The target is the protein ApaG from Gammaproteobacteria.

Target sequence: MSDRLPPLQIQVDSEYVEAQSEPQTDHYLFKYTVLMENRSEQFLTLTHRHWKITDGHGKTSEVSGEGVVGQTPKLAPGEIFQYSSSVALSTPIGSMQGFYTLLSDDGQVLQSPIARFRLLNPRSLH

Starting minibinder: MIEYEQKEIIIPEIEADNFDELYKKHREIWRELKKKYPGLTIMSVEWFGAEKNGKTIAVGKDIVFFVLEPVKQ

Folding the sequences together gives this model.
Amino acid sequence: MSDRLPPLQIQVDSEYVEAQSEPQTDHYLFKYTVLMENRSEQFLTLTHRHWKITDGHGKTSEVSGEGVVGQTPKLAPGEIFQYSSSVALSTPIGSMQGFYTLLSDDGQVLQSPIARFRLLNPRSLH
Amino acid sequence: MIEYEQKEIIIPEIEADNFDELYKKHREIWRELKKKYPGLTIMSVEWFGAEKNGKTIAVGKDIVFFVLEPVKQ
Repeated sequence: MSDRLPPLQIQVDSEYVEAQSEPQTDHYLFKYTVLMENRSEQFLTLTHRHWKITDGHGKTSEVSGEGVVGQTPKLAPGEIFQYSSSVALSTPIGSMQGFYTLLSDDGQVLQSPIARFRLLNPRSLH
Repeated sequence: MIEYEQKEIIIPEIEADNFDELYKKHREIWRELKKKYPGLTIMSVEWFGAEKNGKTIAVGKDIVFFVLEPVKQ
């Protein structure tokens, strides 16, 4: 049976970066911070990232690649890794979701999902 | 329902000493892309730095922009 608990526990916080956004050119900038904890009994190497980004009009873009921010972190059991990145949309609201691909010390290829989180400029909702 | 395909535009080897400088460069390129691709959706993902245990370990490199072009029939 498939494991219902992913090997990484992932939390994402996002924030609208008003000072660096430019709504007159539809430039809405968000910073997101990913915190991940290795909840498994094995060393896990994050090898690939996979994102689906959706804007306020339902248009999507997909990103896949090696590592995160130029790193392929290897996490001991219980170890925490955190990174921040940015996303810019042409709309003041959107979302992101995806997964990481991991390699364990015993050679298993695993995936940890990244639950959908919102990207939102609170002033555009009001 | 209109289908779109993404076009990647890579701006290589951007270096910045901090996030504010990186954001300024990103904003300048965004303005130029809005002029070049008027009316098209633009996105950009994953530029700048990473931290491990509170320490910055990477800042910038390539900035990738995505332009969503309608699929032609």

Every complex described here is a model, and every binding outcome is predicted rather than measured.

We begin with S44M and W47N in the binder's third strand. S44 pairs backbone to backbone with target A88, while W47 only grazes target S85 and S86. Computed binding goes down. M44 keeps the pairing and N47 hydrogen-bonds to both serines, but binder Q6 and H26 lose contacts, which may outweigh the gains.

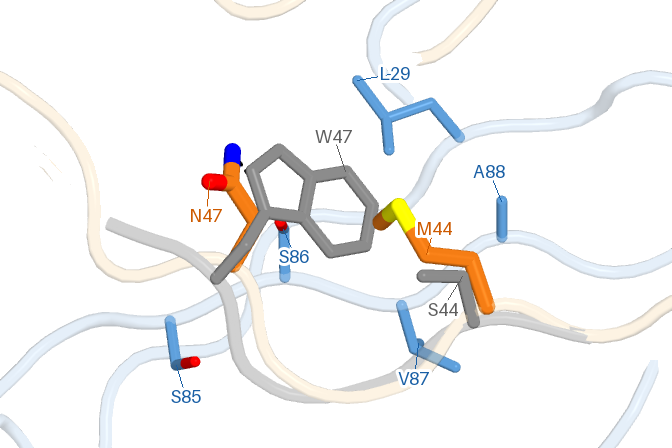
S44M and W47N near target S85 to A88, with old side chains gray, new ones orange and target residues blue. Dashes in these pictures mark polar contacts in a single prediction; the discussion ignores those that don't recur across predictions.

Back on the starting sequence, we try I42Y and F48M in the same strand. The backbone of I42 bonds to target S90, and F48 lies across target S84 to S86. This design is predicted to bind far more weakly. No reliable complex emerges, so contacts cannot tell us why.

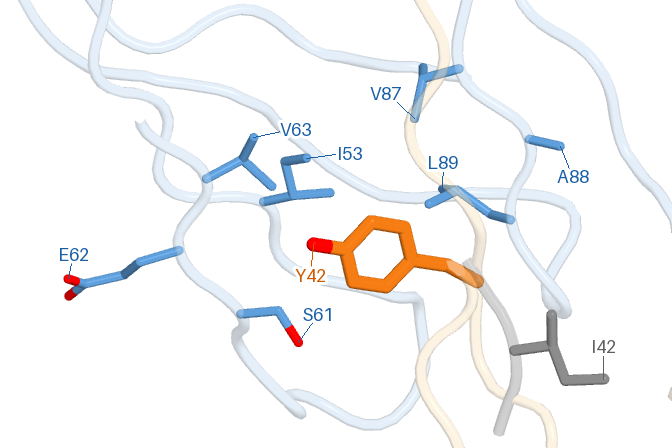
I42Y beside target I53, V63 and L89.

Next come M43K and W47H. M43 nestles among target I53, D55, T60 and L89, whereas W47 makes only light contact. Computed binding drops sharply, and the binder's placement becomes uncertain. A charge in that partly hydrophobic patch may be costly, though we cannot separate the replacements.

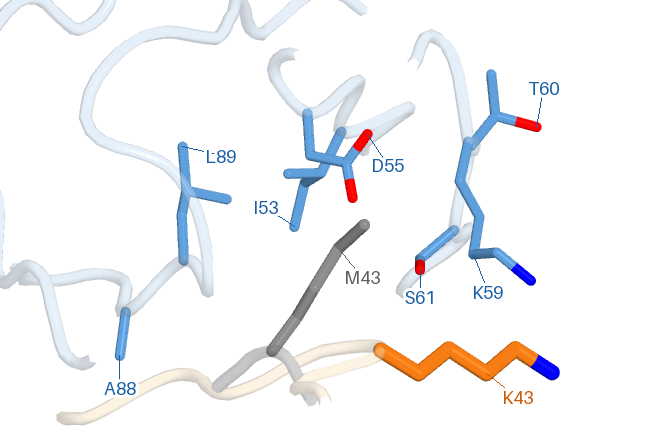
M43K among target I53, D55, T60 and L89.

Now we pair S44M with E46L, at positions whose backbones bond to target A88 and S86, respectively. The prediction is weaker binding. M44 meets target I53 and V63 and L46 makes little contact, while both backbone bonds disappear, suggesting disturbed strand pairing.

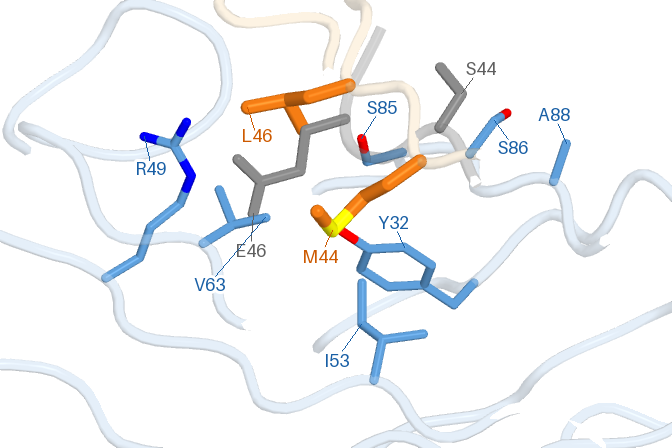
S44M and E46L near target R49, I53, V63 and S86.

Y23E changes a first-helix residue resting on target Q20 and L29, and M43L changes the methionine against target I53 and L89. Together they send computed binding far down, with no dependable pose. Either could spoil a nonpolar fit, one through charge and the other through branching.

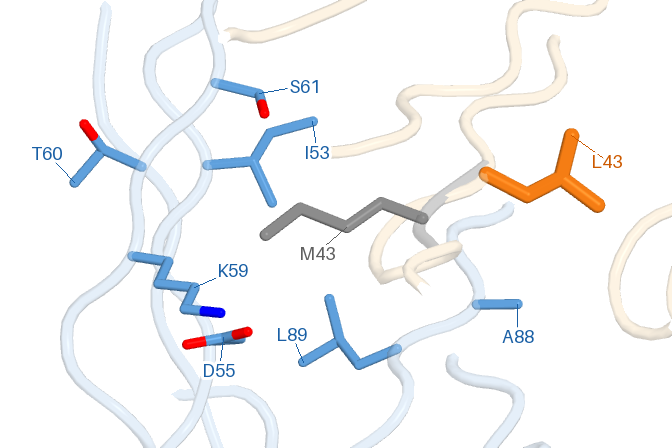
M43L beside target I53, D55 and L89.

Consider W30H alone. This first-helix tryptophan bonds to the backbone of target T25 and presses against target D26, H27, A88 and L89. The design is predicted to bind much more weakly. The model cannot place it with confidence, plausibly because histidine is too small to bridge the target's loop and strand.

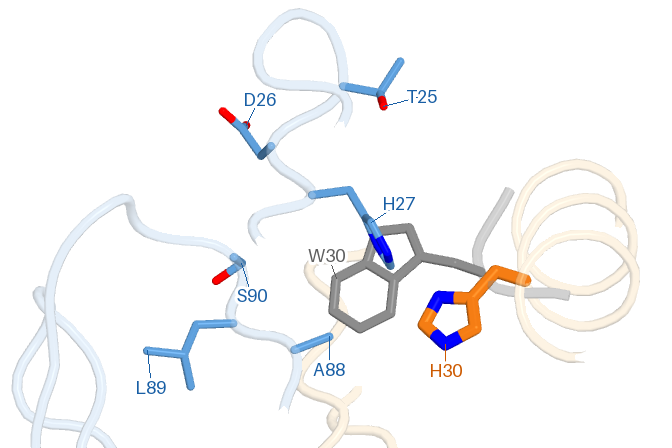
W30H near target T25, H27, A88 and L89.

With Y23Q and W30Q, glutamine replaces both the tyrosine on target Q20 and L29 and that bridging tryptophan. Computed binding falls steeply. The binder shifts, and Q23 keeps its neighbors, but Q30 reaches only target H27. This again suggests a need for the large ring at position 30.

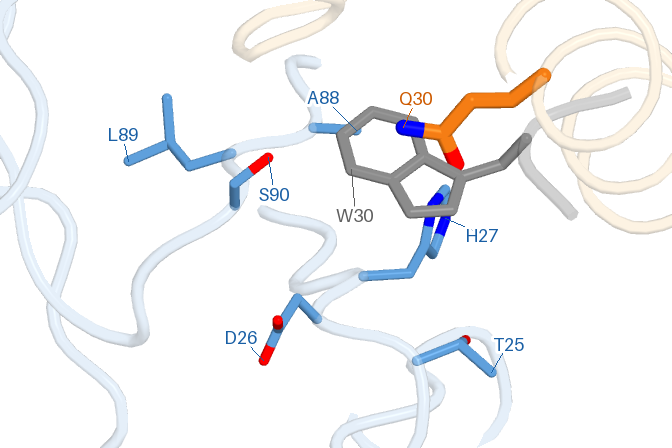
W30Q near target D26, H27 and L89.

Also in the first helix, H26N replaces a histidine that touches and hydrogen-bonds to target H27. Computed binding goes up. N26 has no lasting contact, but the binder moves: its W30 reaches target S90, and its T41 pairs with the S90 backbone. Removing the histidine may let the third strand settle into a better alignment. We carry H26N forward.

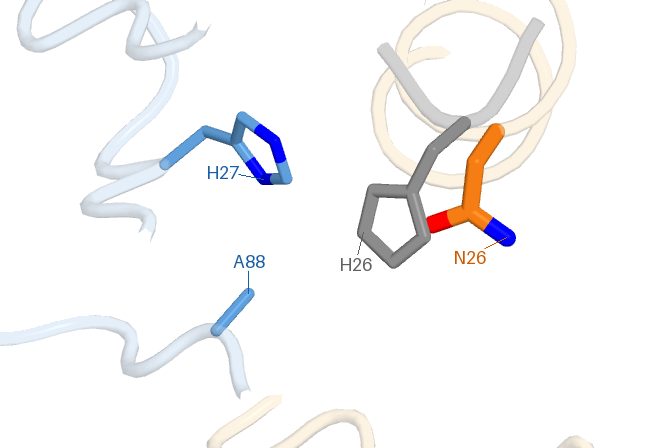
H26N beside target H27 and A88.

In the best design so far, S44 rests against target V63, and here we try S44R. Predicted binding becomes far weaker. R44 touches target V87 but lies close to target R49, so repulsion and bulk are likely causes.

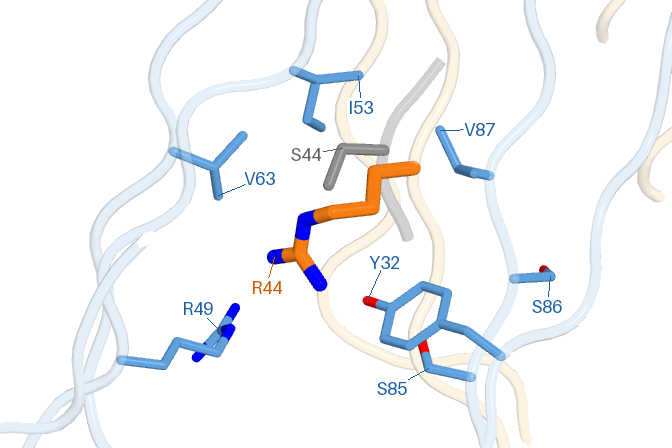
S44R near target R49, V63 and V87.

We turn to I42S and L68E. I42 now sits against target I53, D55 and L89, while L68, in the fifth strand, touches target K59. This design is predicted to bind more tightly. S42 still touches L89 and hydrogen-bonds to target S61, and E68 adds a salt bridge to K59. Either polar partnership could explain the gain, and both replacements stay.

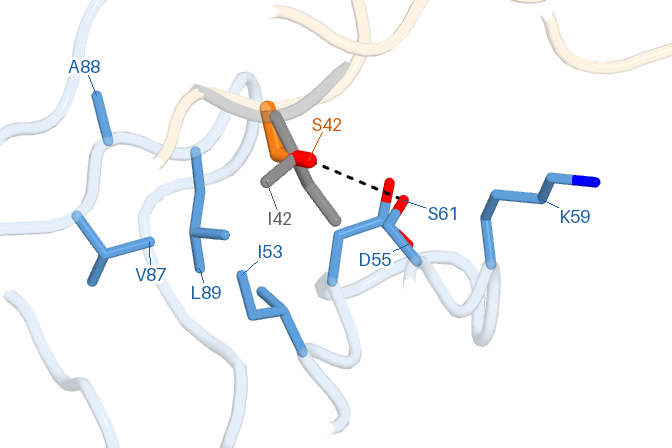
I42S among target I53, S61 and L89.

W30Y and M43W alter the bridging tryptophan and the methionine, which now lies against target A88 and pairs with its backbone. Computed binding goes down a long way. There is no trustworthy pose to inspect, although the result fits the earlier losses on replacing W30.

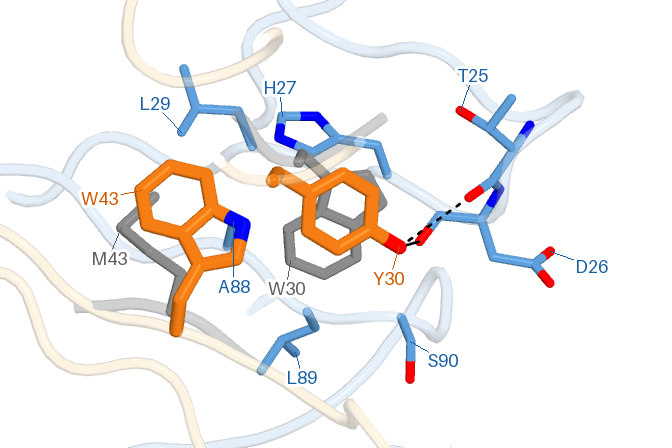
W30Y and M43W near target H27, A88 and S90.

What about S44D with F66H? S44 skims target I53, V63 and S86, and F66, in the fifth strand, covers target S61 and V63. The design is predicted to bind far more weakly. D44 presses on V63, while H66 leaves that valine and bonds to the backbone of target E62. Exchanging aromatic cover for a charge beside valine is probably unfavorable.

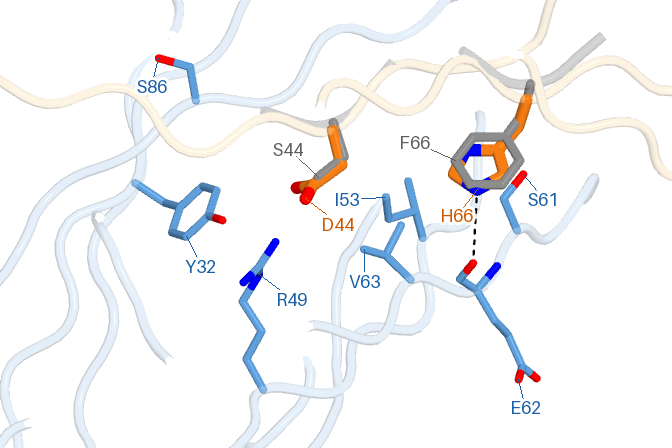
S44D and F66H near target S61, E62 and V63.

Returning to the first helix, we make Y23L and K24R. Y23 touches target Q20 and L29, and K24 has no regular partner. Computed binding rises. L23 keeps both contacts and R24 brushes Q20, while binder D20 gains a bond to Q20 and binder W47 reaches target K31 and S84. The helix may sit more comfortably, though neither replacement is tested alone. Both join the best design so far.

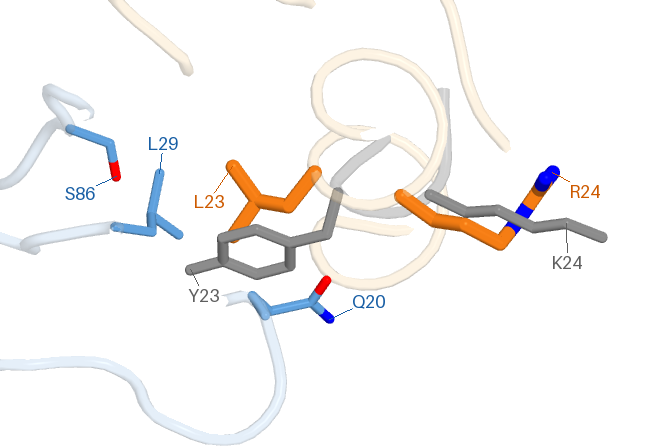
Y23L and K24R beside target Q20 and L29.

Nearby, F19E changes a helix residue with no persistent target contact. Predicted binding stays about level. E19 forms a salt bridge with target K31, perhaps only repaying the cost of shedding water. We keep F19.

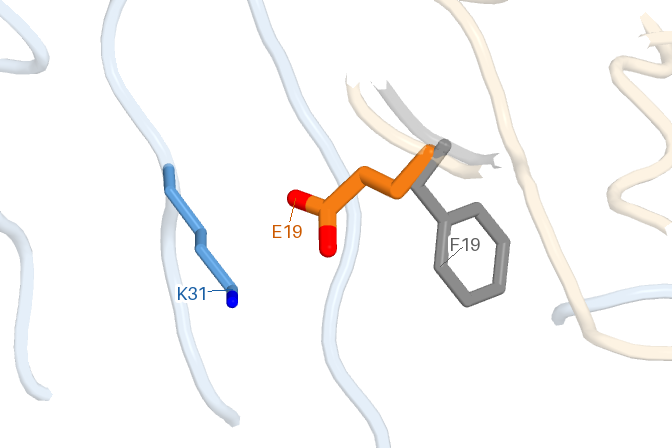
F19E beside target K31.

T41S and M43V change third-strand residues whose backbones pair with target S90 and A88. Computed binding goes down sharply. Both pairings survive, but binder S42 loses its bond to target S61, and binder V45 and E46 lose some packing. The smaller side chains may unsettle the strand, though the contacts hardly explain so large a loss.

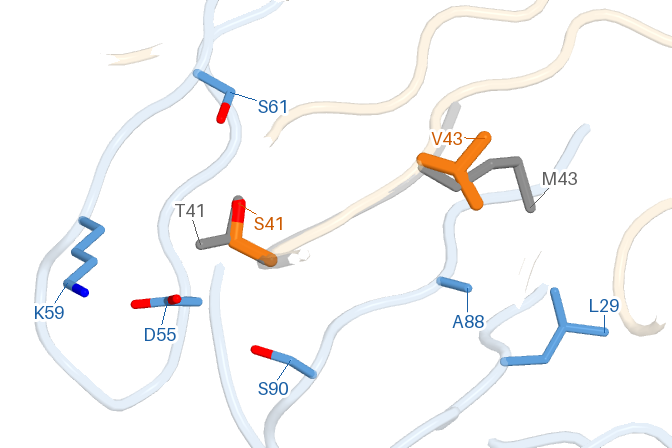
T41S and M43V near target A88 and S90.

S44A removes a hydroxyl from a residue lightly touching target I53, V63, S86 and V87. The prediction is essentially unchanged. A44 makes the same faint contacts, suggesting that small size matters more here than the hydroxyl. Serine stays.

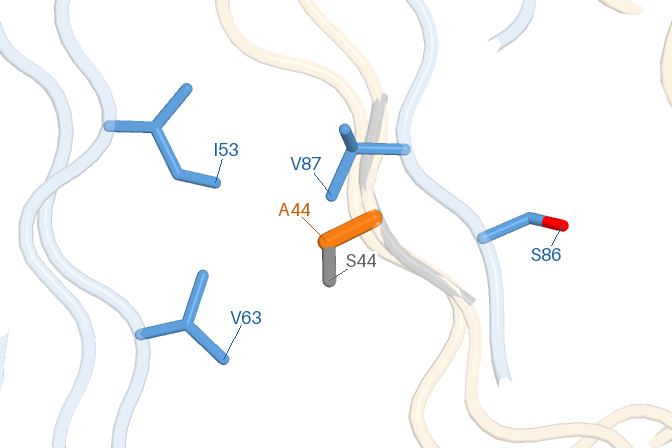
S44A among target I53, V63, S86 and V87.

Further along that strand, we try W47H and G49P. W47 spreads over target K31 and S84 to S86, while G49 has no consistent contact. Computed binding holds about steady. H47 covers less surface but retains the hydrogen bonds to target S85 and S86, which may suffice, and P49 finds no partner. Neither is kept.

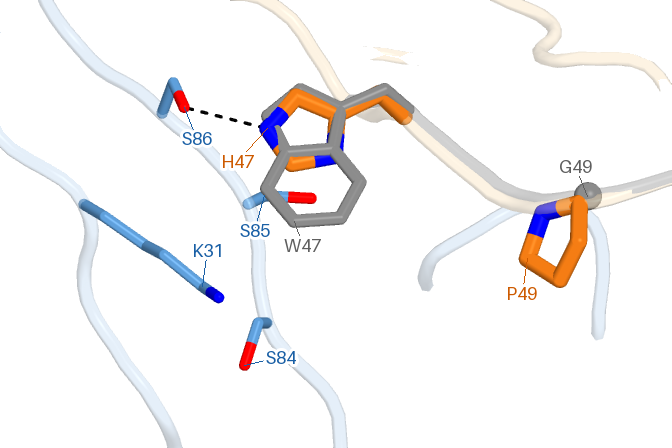
W47H and G49P near target K31, S85 and S86.

Now take L40E and E68D. L40, in a loop, grazes target S90, and E68 both leans on target K59 and forms a salt bridge with it. This design is predicted to bind much more weakly. E40 bonds to target H57 but approaches the negative charge of target D55, while D68 keeps the salt bridge without the packing. Repulsion, shorter reach or both may be responsible.

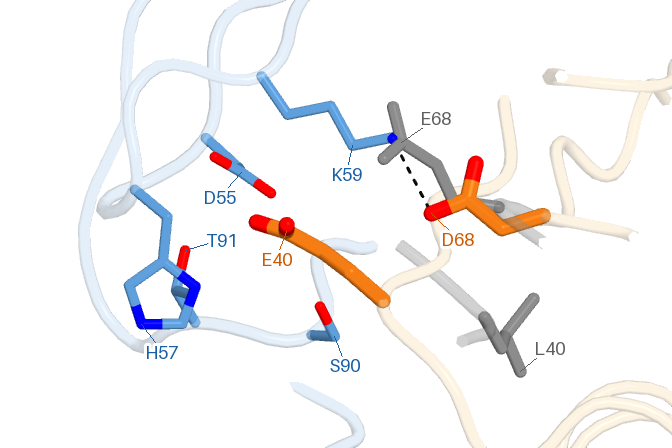
L40E and E68D near target D55, H57 and K59.

The best design overall carries Y23L, K24R, H26N, I42S and L68E. It has a confidently modeled interface and is predicted to bind far more tightly than the starting binder.

Its sequence: MIEYEQKEIIIPEIEADNFDELLRKNREIWRELKKKYPGLTSMSVEWFGAEKNGKTIAVGKDIVFFVEEPVKQ

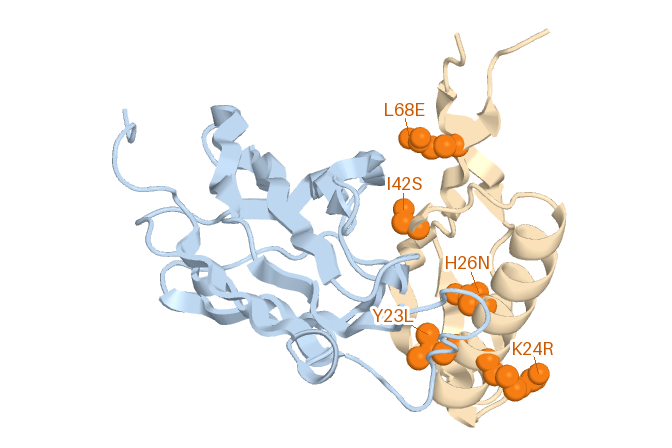
The whole final complex, with the target pale blue, the binder pale orange and changed side chains as orange spheres.

So what does ApaG want from a binder? The predictions favor a strand paired along its edge, with the backbones of binder T41, M43 and V45 meeting target S90, A88 and S86. Beside it, they favor a helix with tryptophan at position 30, since every design replacing it fares much worse. Asparagine is preferred to histidine at binder position 26, and leucine suffices at 23. On the strand, a small side chain suits position 44, and either tryptophan or histidine serves at 47.

Around this core, the favored design places binder S42 by target S61 and the aromatic F66 over target V63. It also matches charges, with binder R31 and K34 facing target E22 and D26, binder E46 and D62 facing target R49, and binder E68 facing target K59, although an extra salt bridge need not help.

The predictions argue against bulk or charge at binder position 44. More tentatively, because these replacements come in pairs, they discourage an acid at 40, histidine at 66 and any of the tested substitutes for M43.